Q: The target is a tRNA-specific adenosine deaminase from Sphingomonadaceae: MATPFPLPAPMRRALELARAAQAANEVPIGAVVTRDGVIIGEGENRNRRDCDPTAHAEMVAMRAAAVRLHDFRLTGCDLWVTLEPCPMCAGAISHARIARLYYGAADPKGGAIEQGPRLFMQPQCLHRPEVYAGLAEAEASALLRDFFAARR

The starting binder is this nanobody: QVQLQESGGGLVQAGGSLRLSCAASGTDRIFDIGGWYRQAPGKERELVAGILSFGIPYYADSVKGRFTISRDNAKNTVYLQMNSLKPEDTAVYYCAVEYLRRLGGGGSYSYWGQGTQVTVSS

This is the structural model for those sequences.
Amino acid sequence: MATPFPLPAPMRRALELARAAQAANEVPIGAVVTRDGVIIGEGENRNRRDCDPTAHAEMVAMRAAAVRLHDFRLTGCDLWVTLEPCPMCAGAISHARIARLYYGAADPKGGAIEQGPRLFMQPQCLHRPEVYAGLAEAEASALLRDFFAARR
Amino acid sequence: QVQLQESGGGLVQAGGSLRLSCAASGTDRIFDIGGWYRQAPGKERELVAGILSFGIPYYADSVKGRFTISRDNAKNTVYLQMNSLKPEDTAVYYCAVEYLRRLGGGGSYSYWGQGTQVTVSS
């Protein structure tokens, strides 16, 4: 489906970070946090490099933004991520009070937003962002397919 | 069905200013992205400026510093302030809005205005 507008700059940046993760032999996922249109946190997958099973792009970006704001809450912030968040990240997004979540590719295997546990629809989820999906979905999906194909 | 009402075009001398407006009606949902394309005679339609729901603007290089895009979400309206107009800015200007795919909603969709003529005389 053709859209009239180019990809929003934060998602383009998230894709650049995903490619940087690929170059570093990490799953190619990138994320940025914006507030009032300004990027205040960036992240790419770092599980292998940091020896940290929780170092997903979303977590890295949100932690950087929290440090920048001197606050554990990211109220009023947007999160842009190239892949549908997993259950861990969905929970973290809720705790951070992210206002809007934008993601690219769906993740049928590990995603927790539009499939799987659908965490934001659960009564235990106390803060729910607005959710927008499918931005640059084809490009984000291709990165993941290319990454896993090269490592068979 | 969403409809776009464009206004503000017309004839202006070089160096002058115009303000284009585009209001979306037929829905309570505020568009996620809005902006303007233009098409001069014999040329391809080109993106002029766009703005996300929370104020991330984009401008073509040819208009940076001269044009300012803004939006009023309460009126579901996008504006293009065009200053320091040049004859090269002469074109039909088309408003467009995009509604991104929401969780639990259908797909994404977009709408175009009918166009408004801007003519800049030398």

How does it sit on the target?

A: Its framework residues Tyr37, Leu47 and Trp112, with help from the CDRs, surround the target's N-terminal Pro4, Phe5 and Pro6. CDR2 reaches target Pro8 and Arg100, while CDR3 lies along the strand from Val131 to Ala133. Numbering is sequential along each chain, not by an antibody scheme. All structures and effects on binding here are computed, not measured.

Q: With that as the baseline, what does A96I do?

A: It is predicted to destabilize the complex. In CDR3, isoleucine meets target Pro4 and Phe5 just as alanine does. Binder Glu98 loses target Thr3, although binder Phe54 gains Trp80 and Tyr102. The branched side chain may crowd the target's N-terminal segment.

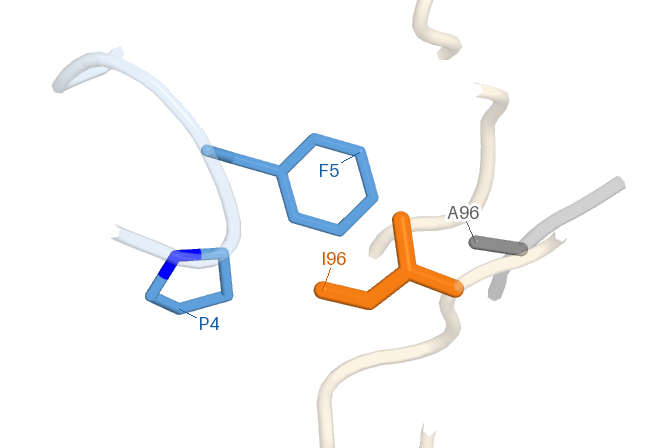
A96I beside target Pro4 and Phe5, with the old side chain gray, the new one orange and target residues blue. Here and below, any dashes link polar atoms that lie close in one sampled model; the text follows the consensus of the predictions, so the two can differ.

Q: What about I33T in CDR1?

A: This mutant is also predicted to destabilize the complex. Threonine still touches target Phe5, but being smaller and more polar than isoleucine, it probably makes a poorer partner for the ring.

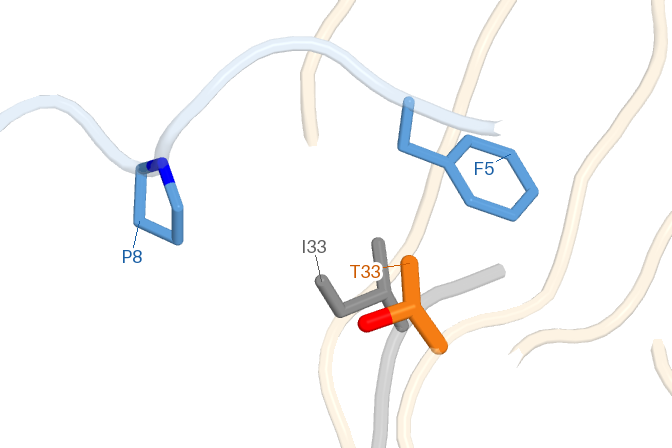
I33T with target Phe5 and Pro8.

Q: And L100Y in CDR3?

A: Predicted stability is about the same, so leucine stays. Both side chains rest against target Tyr102, Tyr132 and Leu135, and the added ring and hydroxyl find no new partner.

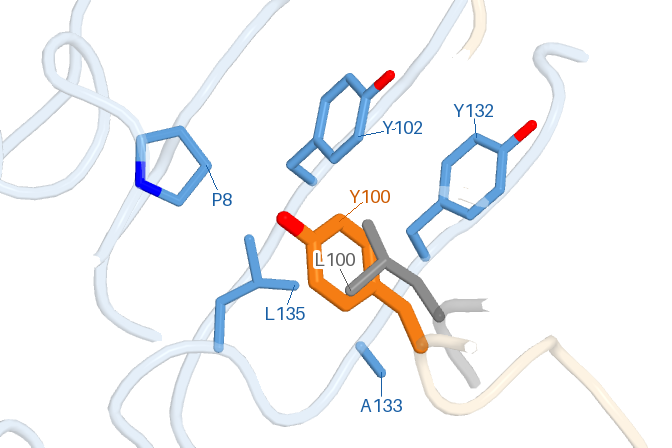
L100Y with target Tyr102, Tyr132 and Leu135.

Q: How does R102Y fare?

A: It is predicted to destabilize the complex severely. Binder Arg102 in CDR3 lies against target Tyr132, but the mutant cannot be placed reliably, so its contacts offer no explanation.

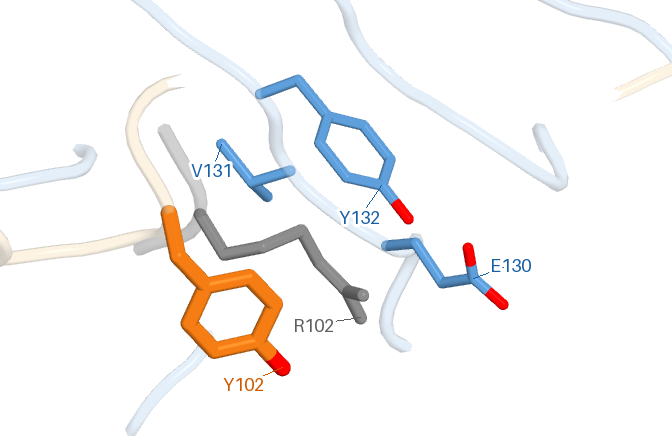
R102Y with target Glu130, Val131 and Tyr132.

Q: What happens with F54N in CDR2?

A: The substitution is predicted to stabilize the complex, and this mutant becomes the baseline. Asparagine keeps phenylalanine's contact with target Arg100, and a small polar group may suit that charged neighborhood better. The binder also shifts: its Ser53 gains a hydrogen bond to target Tyr132, while contacts around target Pro4 to Pro6 rearrange, some being lost.

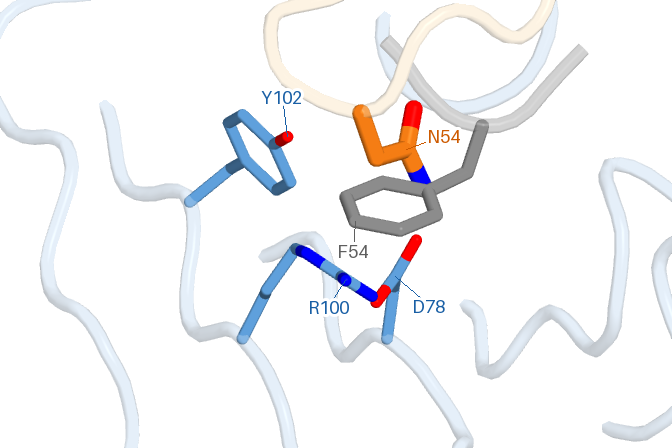
F54N with target Asp78, Arg100 and Tyr102.

Q: On that baseline, what does D32Y do?

A: It is predicted to stabilize the complex further and is carried forward. In CDR1, aspartate touches target Tyr132, whereas tyrosine reaches target Tyr102 and Leu135, a patch that plausibly prefers a ring to a charge. The binder shifts again, and its Asn54 now hydrogen-bonds to target Asp78 and, through its backbone, to Tyr102. Hydrogen bonds to target Tyr132 and Pro6 are lost.

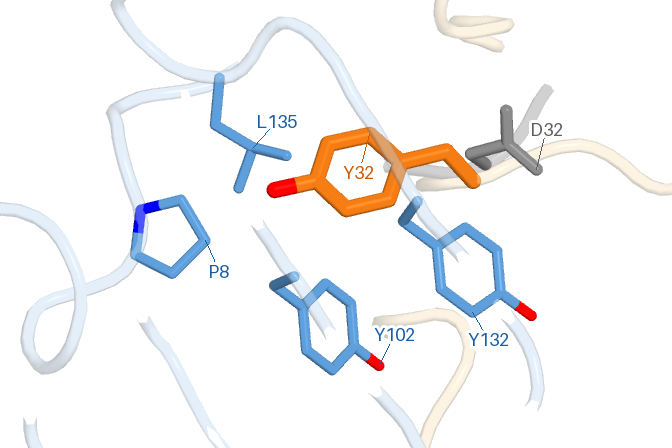
D32Y with target Tyr102, Tyr132 and Leu135.

Q: What about S53G in CDR2?

A: A large destabilization is predicted. In the baseline, Ser53 hydrogen-bonds to target Tyr102 and sits against Tyr132, while glycine only grazes them. Losing the hydroxyl is the likely cost, perhaps together with a looser loop.

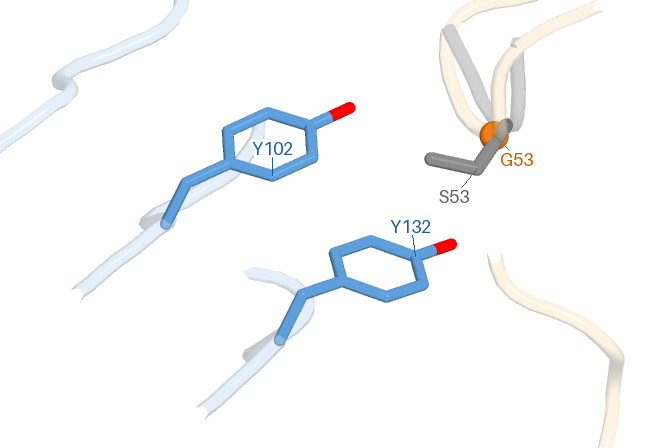
S53G with target Tyr102 and Tyr132.

Q: And R102G?

A: This one is predicted to stabilize the complex and joins the baseline. Binder Arg102 by now has no consistent partner, and glycine merely brushes target Val131. Its neighbors change, however: binder Arg101 gains a backbone-to-backbone hydrogen bond with target Ala133, and Leu103 gains target Phe120, although Leu103 and Gly104 let go of target Glu114. Glycine's backbone freedom may let CDR3 settle along the strand.

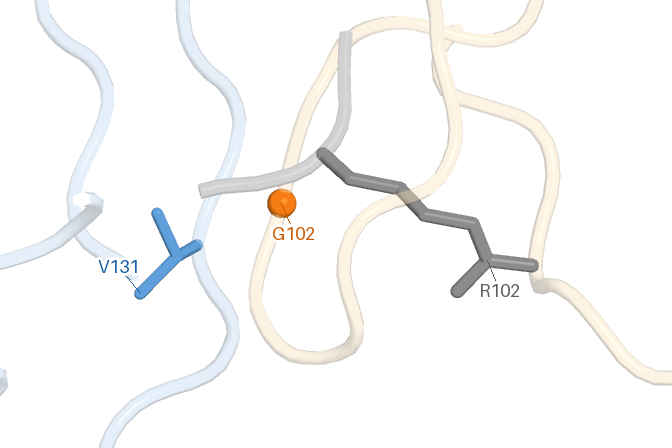
R102G near target Val131, with the old binder laid onto the new pose.

Q: What does L100A do?

A: It leaves predicted stability essentially unchanged and is not kept. Binder Leu100 now contacts target Ala133 and Leu135, while alanine touches Tyr132 instead. Leucine's bulk seems to contribute little.

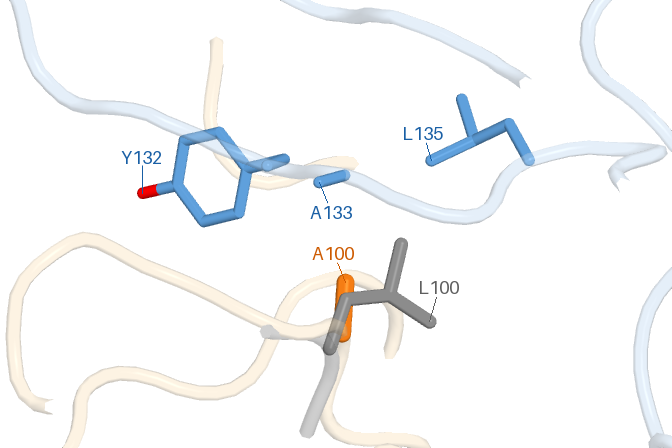
L100A with target Tyr132, Ala133 and Leu135.

Q: How about G35L in CDR1?

A: The prediction is neutral, so glycine stays. Leucine turns a glancing contact with target Phe5 into a fuller one. However, binder Tyr37 loses its hydrogen bond to the backbone of target Pro4, and other nearby contacts are exchanged, so gains and losses may cancel.

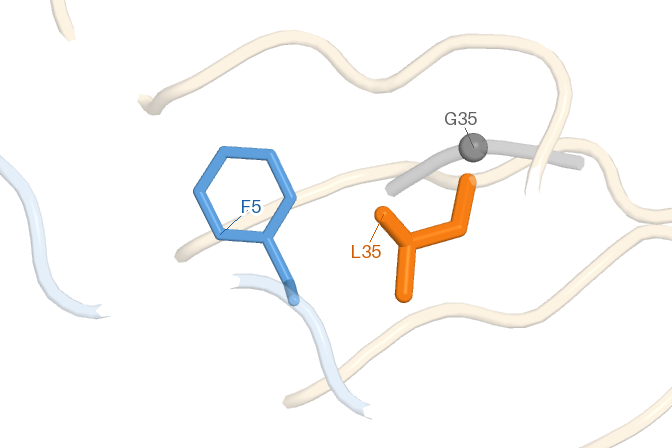
G35L with target Phe5.

Q: What is the effect of R101M in CDR3?

A: It is predicted to destabilize the complex greatly. Arg101 forms salt bridges with target Glu114 and Glu137, besides its backbone bond to Ala133. Uncharged methionine makes none of these and only skims Ala133. Binder Leu103 also loses target Phe120, Met121 and Arg128, suggesting that the arginine anchors the surrounding loop.

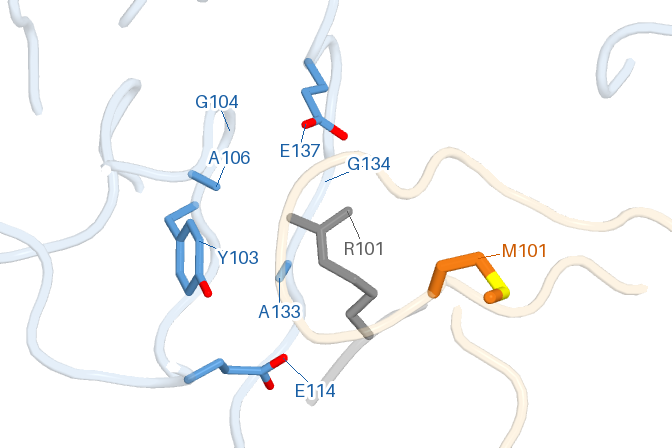
R101M with target Glu114, Ala133 and Glu137.

Q: And G102L?

A: Strong destabilization is predicted here too. Where glycine lightly meets target Val131, leucine finds no lasting contact. Binder Arg101 loses its backbone bond to target Ala133, and Leu103 loses target Phe120 and Met121. This fits the idea that binder position 102 acts through the shape of the loop.

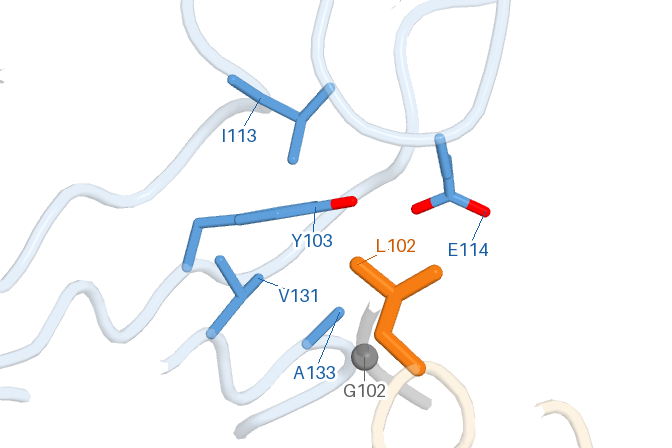
G102L with target Glu114, Val131 and Ala133.

Q: What does G35W do?

A: The mutant is predicted to destabilize the complex. In place of glycine's faint contact with target Phe5, tryptophan hydrogen-bonds to the backbone of Thr3. As with leucine, binder Tyr37 loses its bond to target Pro4, and binder Ala96 loses Phe5. Tryptophan, though, lacks leucine's own packing against Phe5, which may explain the difference.

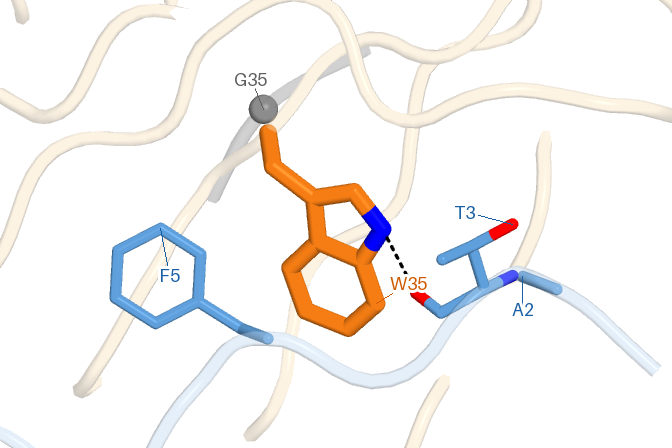
G35W with target Ala2, Thr3 and Phe5.

Q: How does L100F fare?

A: It is predicted to destabilize the complex. Phenylalanine keeps leucine's contacts with target Ala133 and Leu135 and adds Tyr132 and Gly134, so the contacts do not explain the result. Size alone is doubtful as a reason, since tyrosine is tolerated in the starting design.

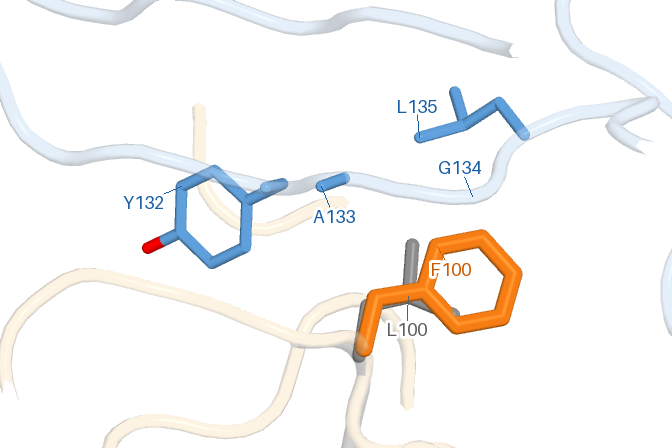
L100F with target Tyr132, Ala133, Gly134 and Leu135.

Q: And L100K?

A: Predicted stability holds about level, and the baseline stays. Lysine keeps target Leu135 and trades Ala133 for Tyr132. It forms no salt bridge, and its hydrocarbon stem probably stands in for leucine.

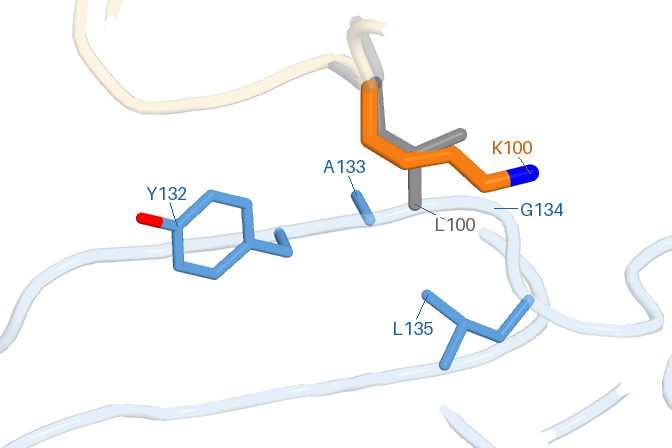
L100K with target Tyr132, Ala133, Gly134 and Leu135.

Q: Which design comes out best overall?

A: D32Y/F54N/R102G, which is predicted to form a far more stable complex than the starting design, with a confidently modelled interface. Its sequence is: QVQLQESGGGLVQAGGSLRLSCAASGTDRIFYIGGWYRQAPGKERELVAGILSNGIPYYADSVKGRFTISRDNAKNTVYLQMNSLKPEDTAVYYCAVEYLRGLGGGGSYSYWGQGTQVTVSS

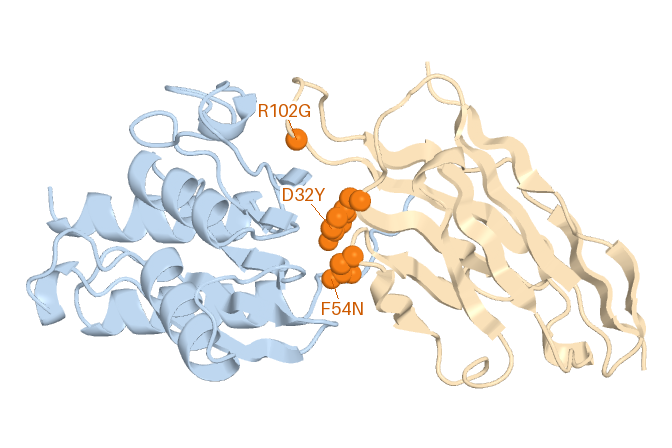
The whole final complex, with the target pale blue, the binder pale orange and the D32Y/F54N/R102G side chains as orange spheres.

Q: What does this target want from a binder?

A: In CDR3, the predictions favor arginine at 101, pairing with target Glu114 and Glu137 and bonding through its backbone to Ala133. They favor glycine at 102, with hydrophobic Leu103 reaching target Phe120 and Met121. At the target's Tyr102, Tyr132 and Leu135 patch, they favor an aromatic Tyr32 on the binder, supported by small hydrogen-bonding residues: Ser53 for target Tyr102 and Asn54 for nearby Asp78. Around target Phe5, they favor keeping the binder's hydrophobic Ile33 and small Ala96.

They disfavor replacing binder Arg101 with uncharged methionine, removing the Ser53 side chain, or putting leucine or tyrosine at 102. Threonine at 33, tryptophan at 35 and isoleucine at 96 carry lesser predicted costs. Binder position 100 accepts varied side chains, though not phenylalanine, and none of those tried improves on leucine.